# Editing a nanobody against a Sebaldella alpha-beta barrel protein

Our target is a stress responsive alpha-beta barrel domain protein from Sebaldella, or possibly one domain of it: MIVHIVFFKLKNYPVGIKELKENIAALKDKIKEIREFQVGEDFSREDRSYDLALYSAFDTKEDLESYAINKDHLEVINNYVKVYCDHTKVVDFEK

Our starting binder is a nanobody of 117 residues: EVQLVESGGGLVQPGGSLRLSCVGSGRTIRTNAMGWYRQAPGQEPEFLARIFTSGNTDYADSVKGRFTISRDLAKSTVYLQMDYLKPEDTAVYYCNAIQRDWFGPAWGQGTQVTVSS

Here is the predicted structure of the unmutated complex.
Amino acid sequence: MIVHIVFFKLKNYPVGIKELKENIAALKDKIKEIREFQVGEDFSREDRSYDLALYSAFDTKEDLESYAINKDHLEVINNYVKVYCDHTKVVDFEK
Amino acid sequence: EVQLVESGGGLVQPGGSLRLSCVGSGRTIRTNAMGWYRQAPGQEPEFLARIFTSGNTDYADSVKGRFTISRDLAKSTVYLQMDYLKPEDTAVYYCNAIQRDWFGPAWGQGTQVTVSS
């Protein structure tokens, strides 16, 4: 099982965070490779905090790679992530 | 920063062969699935071939049997071998790196392939 964790930092918190959360979360029902998918907004709001986190899981590394190029995934990137986010950080690991 | 540079395009006769190269910066070829696409004027980009980080490959039906994707990790290069070329294969050919950072694929600038008698 491959775990893919992403932290999102917004350009101008909280602008766009609702749209980001909703549209990222909606991918769970659109992309067959997804086994686990949770999106959460940071509540601590400390200087070190990111703004939104994604926890996702896939059966294989190839499933994660296929997910990354899925058209629905790319639409969320182009219409929401690139519009509202400054950068991301990613950790991928095997459980 | 991911940088991808395609080369190997040119003019070729129908039935001919051509090998395209895509050189990637740093560990790009090793750590990402890589793809080849082509785009004719006024058209959407067309997927051709993909090589996963495992080395497994995937092809569009339109080029299966004629095109072969491969890589040389030591040279940081992905290849597209194109055989039995037809005039309809005329396009700009792009490689991309399929990144998982939620900012989308990284693309090269493309290389022109022209197939004409």
């Amino acid at each position: 099982m491959i775990v893919h964790i992403v932290f999102f930092k917004l350009k101008n918190y909280p602008v766009g965070i609702k749209e980001l959360k909703e549209n990222i979360a909606a991918l769970k029902d659109k992309i067959k490779e997804i086994r686990e998918f949770q999106v959460g907004e940071d509540f601590s709001r400390e200087d070190r905090s990111y703004d939104l986190a994604l926890y996702s899981a896939f059966d294989t590394k190839e499933d994660l790679e296929s997910y990354a190029i899925n058209k629905d995934h790319l639409e969320v990137i182009n219409n929401y992530v690139k519009v509202y986010c400054d950068h991301t950080k990613v950790v991928d690991f095997e459980k | 920063e991911v940088q991808l540079v395609e080369s190997g395009g040119g003019l070729v006769q129908p039935g001919g062969s051509l090998r395209l190269s895509c050189v990637g910066s740093g560990r790009t070829i090793r750590t990402n699935a890589m793809g080849w696409y082509r785009q004719a004027p006024g058209q959407e980009p067309e997927f051709l071939a993909r090589i996963f980080t495992s080395g497994n490959t995937d092809y569009a039906d339109s080029v299966k049997g004629r095109f072969t994707i491969s890589r040389d990790l030591a040279k940081s290069t992905v290849y597209l071998q194109m055989d039995y070329l037809k005039p309809e294969d005329t396009a700009v050919y792009y490689c991309n790196a399929i990144q998982r950072d939620w900012f989308g694929p990284a693309w090269g600038q493309g290389t022109q392939v022209t197939v004409s008698s």

We number each chain sequentially, without an antibody scheme. Let's take the site in two parts. Along a target helix, E62, E65, A68 and I69 meet the nanobody's binding loops, CDR1, CDR2 and CDR3. CDR3 also reaches between the target's helices and strands, where binder W102 sits among mostly hydrophobic side chains.

All structures and outcomes here come from computational prediction, and real binding may differ. We compare each variant with the best design so far, the incumbent.

## S54G

Variant S54G behaves as a weaker binder in the prediction. In the starting design, this CDR2 serine hydrogen-bonds to target E62. Glycine has no hydroxyl to offer that carboxylate, and it makes the backbone more flexible. Either could matter, but the variant cannot be placed reliably on the target. We keep serine.

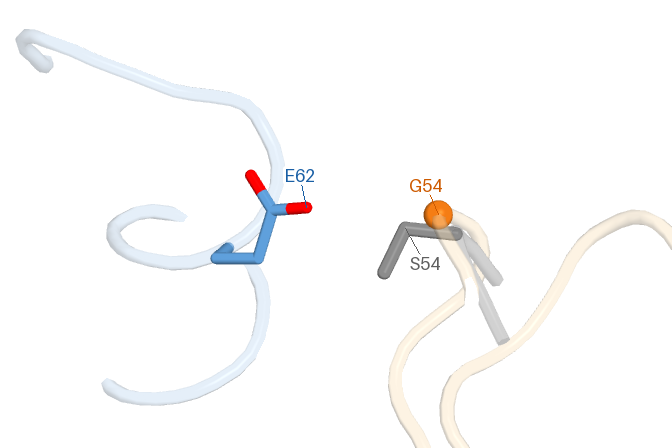
Binder edit S54G beside target E62, with the old side chain in gray, the new in orange and target residues in blue. The close-ups each come from a single predicted structure, whose polar contacts are dashed; a bond that most other predictions lack is treated as absent in the text.

## R50M, R100Y and F103V

With R50M, R100Y and F103V, predicted affinity falls sharply. In the incumbent, CDR2's R50 rests against target I69. In CDR3, R100 touches target L64 and forms a salt bridge with D92, while F103 lies across a target patch including V81, K82 and T88. The variant's placement is uncertain, and we cannot divide the blame among the edits. None is kept.

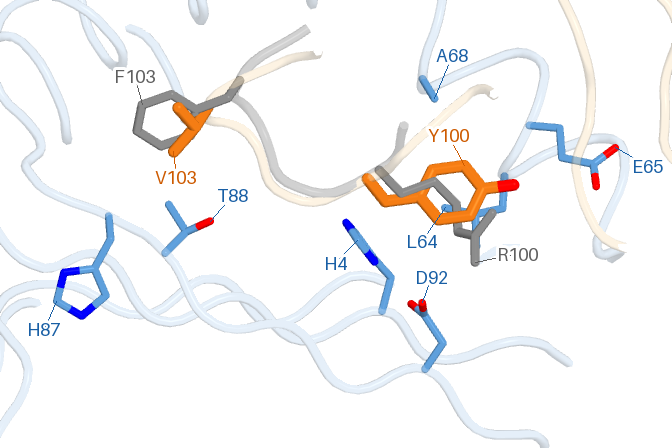
Binder edits R100Y and F103V, with target H4, L64, E65, A68, H87, T88 and D92.

## S54Y, R100G and D101N

Next come S54Y, R100G and D101N: a large predicted regression from the incumbent. The original binder residues supply, respectively, a hydrogen bond to target E62, the salt bridge to D92 and a backbone hydrogen bond to T88. Without a trustworthy model of the new complex, we cannot say which survive. The starting design stays.

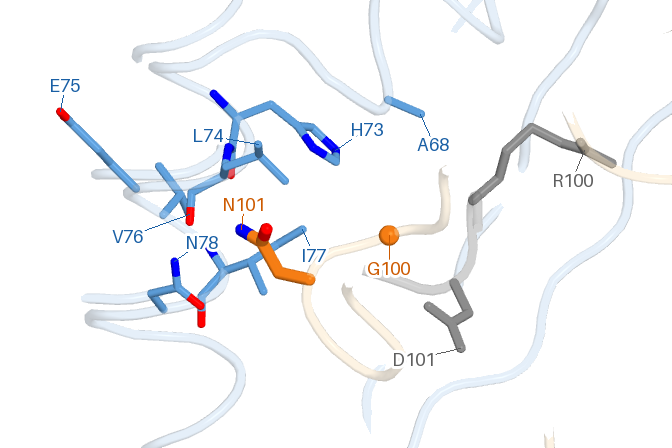
Binder edits R100G and D101N, with the variant overlaid on the earlier design's pose and target A68 and H73 through N78 drawn.

## D101N

With the incumbent as the baseline, D101N alone raises predicted affinity. This CDR3 position keeps its backbone hydrogen bond to target T88. Elsewhere, binder W102 gains contact with target I77, and binder N56 loses its packing against target E62.

Asparagine is about the size of aspartate but neutral, which may suit a site whose strands carry target D86 and D92. Notice that a helpful edit can hide in a losing combination. We carry D101N forward.

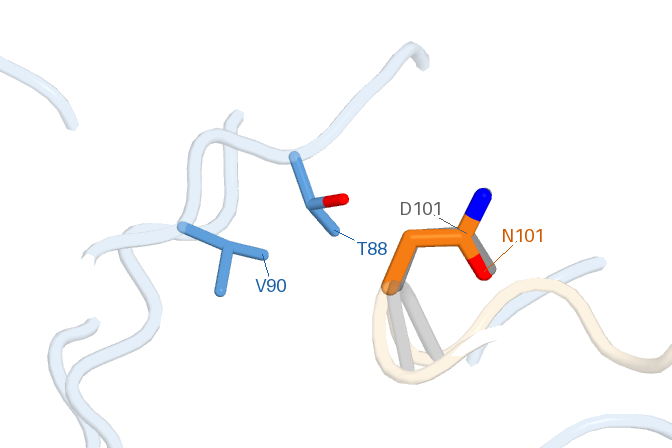
Binder edit D101N, with target T88 and V90.

## F52L

Here F52L lowers predicted binding. The CDR2 phenylalanine lies against target E62 and E65, whereas leucine reaches only E65. Binder S54 and N56 also lose their hydrogen bonds to E62, and gains elsewhere, including a hydrogen bond from binder W102 to target H73, do not compensate. The broad ring probably helps hold this polar patch in register, and we retain it.

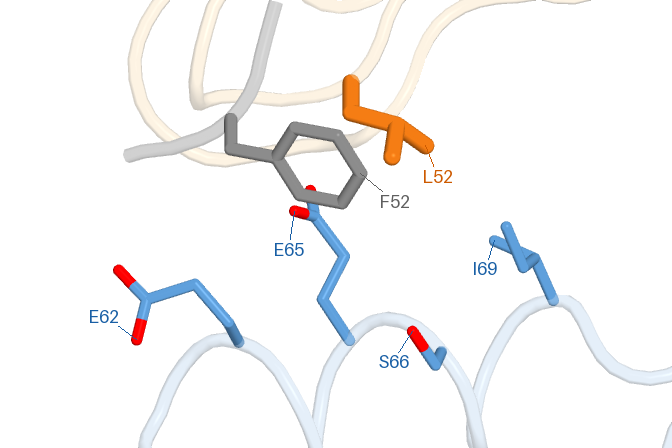
Binder edit F52L, with target E62, E65, S66 and I69.

## R100Y

Variant R100Y has a computed affinity far below the incumbent's. Here the arginine makes a backbone hydrogen bond to target H4, besides meeting L64 and D92. Tyrosine replaces a flexible, charged chain with a rigid ring, and no dependable binding arrangement emerges. The ring may simply fit poorly. We discard the edit.

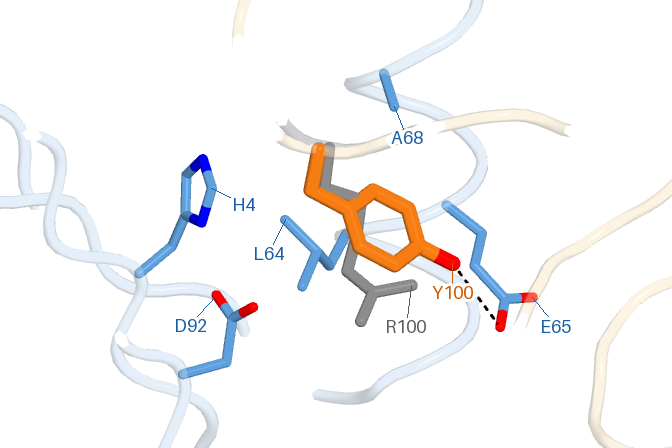
Binder edit R100Y, with target H4, L64, E65, A68 and D92.

## W102I

Variant W102I is modelled as a severely compromised binder. The tryptophan occupies a pocket lined by V6, F8 and L54 from the target's strands and I24, L27, H73, V76, I77 and V81 from its helices. Isoleucine is hydrophobic too, but presumably much too short to span that space, and the prediction settles on no clear complex. Tryptophan stays.

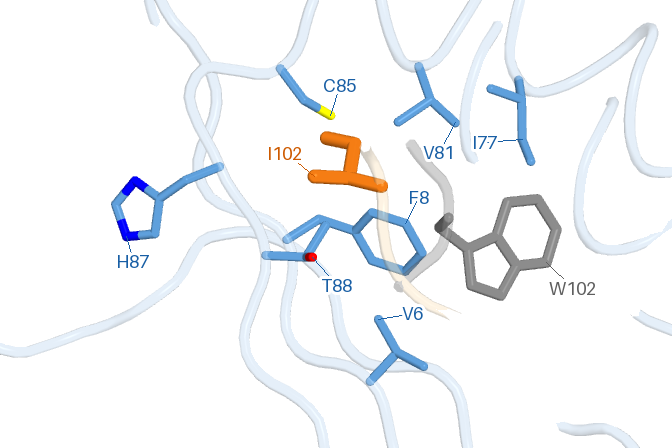
Binder edit W102I, overlaid on the earlier design's pose, with target V6, F8, I77, V81, C85, H87 and T88.

## W102M

With W102M, the expected affinity for the target falls. Methionine touches target V81, H87 and T88, leaving most of the pocket's lining unmet, and binder N101 loses its backbone bond to target T88. Together, the two replacements suggest that this pocket needs a large, flat side chain as well as a greasy one. Again we keep tryptophan.

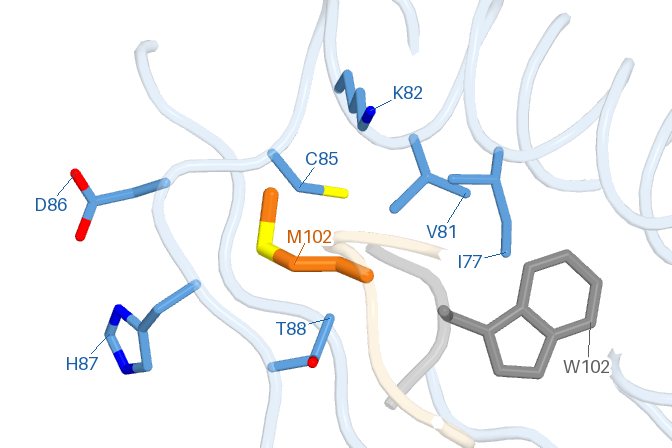
Binder edit W102M, with target I77, V81, K82 and C85 through T88.

## R100T

Next comes R100T: a predicted improvement on the incumbent. Threonine preserves the backbone hydrogen bond to target H4 and the contact with L64. The salt bridge to target D92 disappears, as does the contact between binder I98 and target A68.

So the salt bridge is dispensable. Perhaps a compact residue makes the useful contacts without the cost of immobilizing arginine or accommodating tyrosine. R100T joins the incumbent.

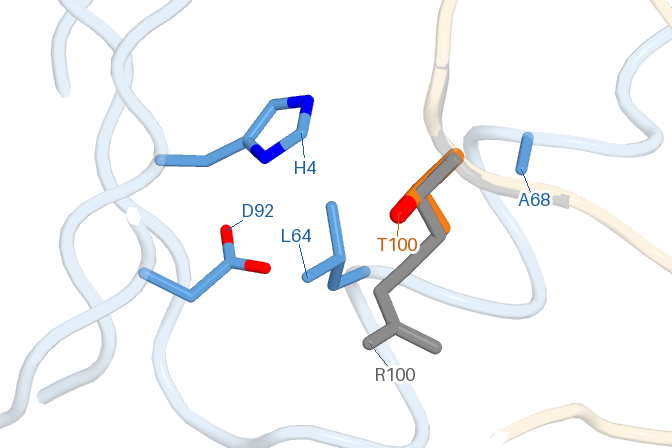
Binder edit R100T, with target H4, L64, A68 and D92.

## T31S

Against that new baseline, T31S raises computed affinity. This CDR1 threonine only grazes target K61, and serine, smaller by a methyl group, has no consistent partner on the target. The contacts do not explain the gain. We carry it forward.

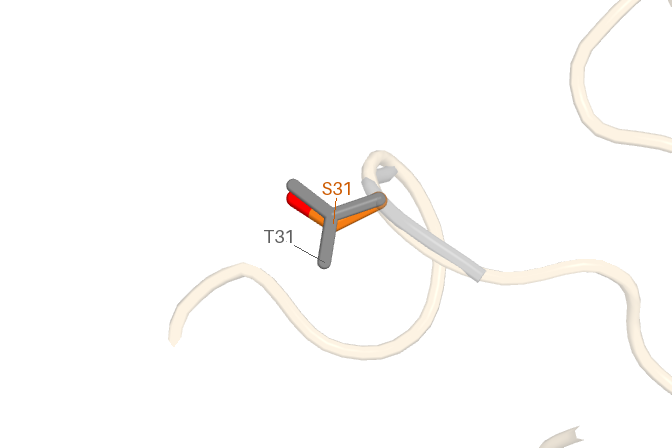
Binder edit T31S, with no target residue near enough to draw.

## I98V, Q99L and F103M

Here I98V, Q99L and F103M, all in CDR3, raise predicted binding. Valine keeps isoleucine's contact with target I69 and adds A68. Leucine, like glutamine before it, merely brushes target A68. Methionine retains target T88 but gives up phenylalanine's contacts with V81, K82, C85 and H87.

Meanwhile, target K61 gains a backbone hydrogen bond with binder S31 and loses contact with binder T53. The loops may be seating differently, but no single edit can take the credit. We keep all three.

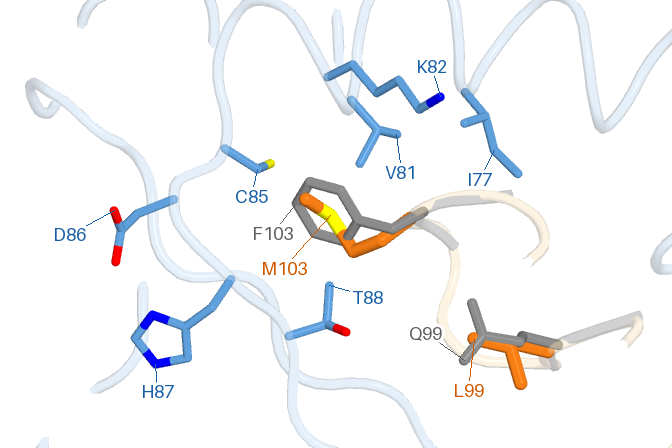
Binder edits F103M and Q99L, with target I77, V81, K82 and C85 through T88.

## A33G, N56D and G104Y

The variant with A33G, N56D and G104Y behaves as a much poorer binder in the model. Beforehand, CDR1's A33 touches target E65, CDR2's N56 hydrogen-bonds to target E62, and CDR3's G104 skims target I77 and K82. Glycine could leave a gap, aspartate could repel the glutamate, and tyrosine could crowd the helix. With the complex unresolved, these remain guesses, and the incumbent stands.

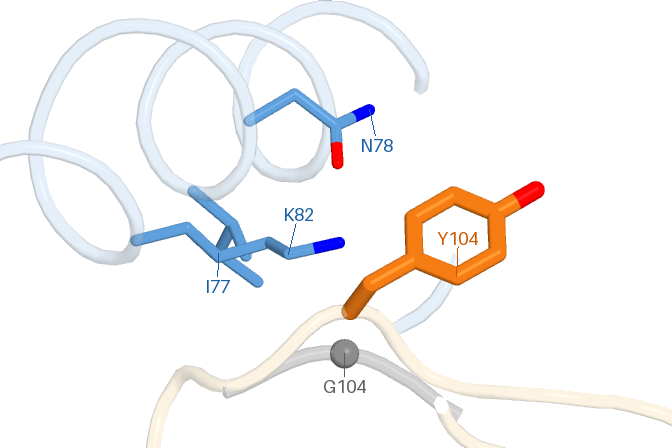
Binder edit G104Y, with target I77, N78 and K82.

## F52A, L99E and T100W

With F52A, L99E and T100W, modelled affinity drops steeply. We remove the ring covering target E62 and E65, put a charge near target A68, and add bulk where threonine meets target H4 and L64. The first and third edits echo F52L and R100Y, but there is no reliable structure to inspect and no edit is isolated. We take none forward.

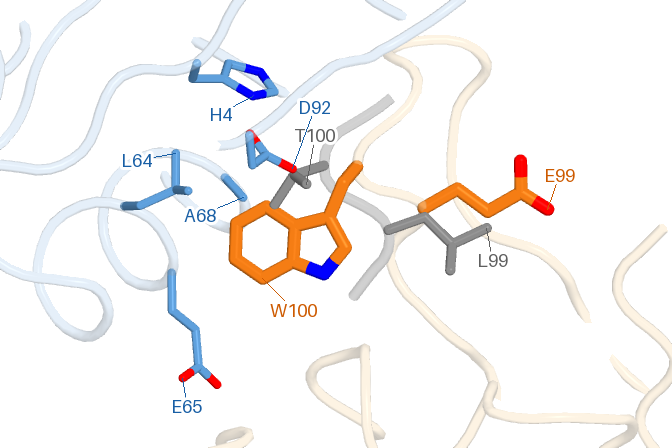
Binder edits T100W and L99E, with target H4, L64, E65, A68 and D92.

## S54R

Now S54R: a large regression in predicted binding. Arginine lies against target E62 and forms a salt bridge in place of serine's hydrogen bond. However, binder N56 loses its hydrogen bond to E62, and binder S31 its backbone bond to target K61. The long side chain seems to pair its charge at the expense of the surrounding network. Serine remains.

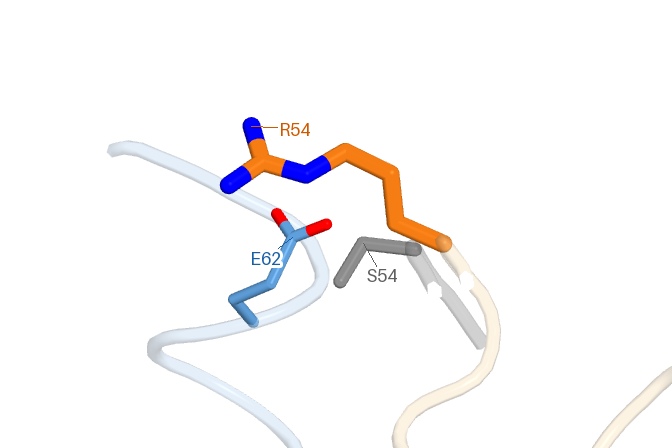
Binder edit S54R beside target E62.

## S31W, A33R and S54N

Relative to the incumbent, S31W, A33R and S54N greatly lower expected affinity. Tryptophan keeps the backbone bond to target K61, and arginine adds one to E65, but asparagine scarcely reaches target E62. Target E65 loses its contact with binder F52 and its backbone bond with binder T53, while binder R50 leaves target I69. Added bulk in CDR1 may displace CDR2, though S54N could also contribute. All three are dropped.

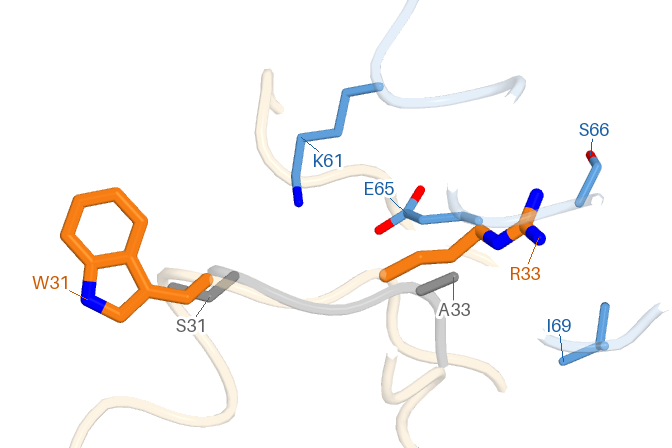
Binder edits A33R and S31W, with target K61, E65, S66 and I69.

## T100R

Here the reversion T100R lowers computed binding. Arginine restores the salt bridge to target D92 and touches L64 and A68, but the backbone bond to target H4 goes. So do the bonds from binder S31 and S54 to target K61 and E62, respectively. Once more, the compact threonine appears to suit the interface better, and we keep it.

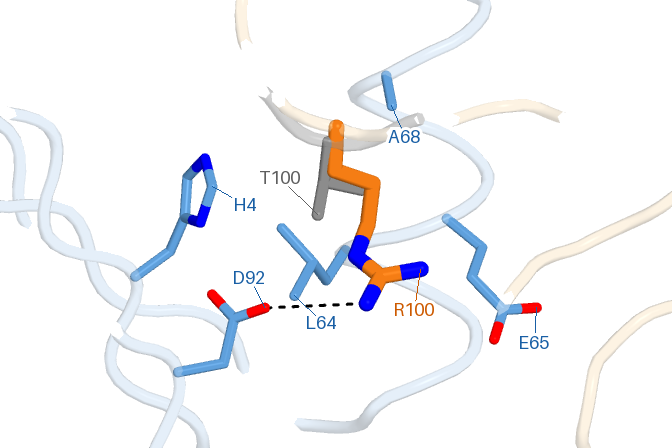
Binder edit T100R, with target H4, L64, E65, A68 and D92.

## T53I

Variant T53I shows a large decrease in predicted affinity from the incumbent. This CDR2 threonine holds target E65 through both backbone and side-chain hydrogen bonds. Isoleucine still touches E65 but makes neither, and binder S31 loses its bond to target K61. The hydroxyl likely anchors the loop to the glutamate, which a hydrocarbon cannot do. Threonine stays.

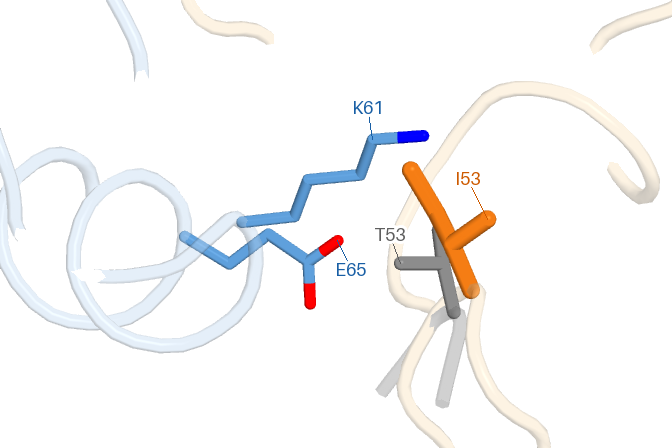
Binder edit T53I, with target K61 and E65.

## What this target wants from a binder

The best design carries T31S, I98V, Q99L, R100T, D101N and F103M. It is predicted to bind far better than the start, with a confidently modelled interface.

Here is its sequence: EVQLVESGGGLVQPGGSLRLSCVGSGRTIRSNAMGWYRQAPGQEPEFLARIFTSGNTDYADSVKGRFTISRDLAKSTVYLQMDYLKPEDTAVYYCNAVLTNWMGPAWGQGTQVTVSS

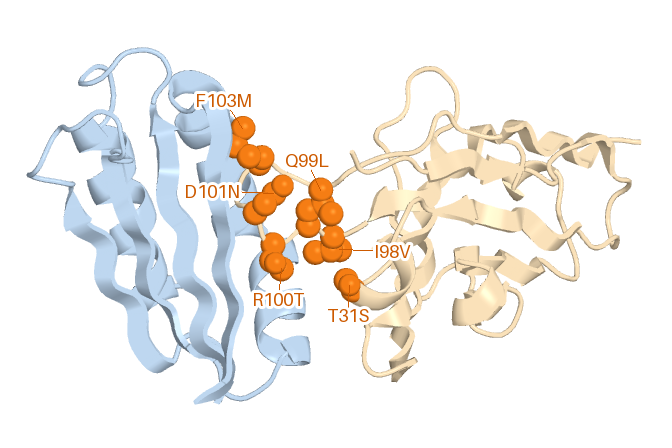
The whole final complex, with the target in pale blue, the binder in pale orange and side chains that differ from the start as orange spheres.

In the binder's CDR3, the predictions favor tryptophan at 102 to fill the hydrophobic pocket. Beside it, they favor compact threonine at 100 and neutral asparagine at 101, making backbone bonds to target H4 and T88. Binder V98, L99 and M103 are supported only as a group.

Along the target helix, they favor an aromatic ring at binder position 52 and small hydroxyl side chains at 53 and 54, bonding to target E65 and E62. Binder S31, A33, R50 and N56 complete this face, although the last three are never edited alone.

The predictions argue against shrinking binder positions 52 or 102, removing the hydroxyls at 53 or 54, and putting bulky residues at 100. They also caution against adding arginine just to reach an acidic residue: at both 54 and 100, a small polar side chain is expected to bind better than the one that makes a salt bridge.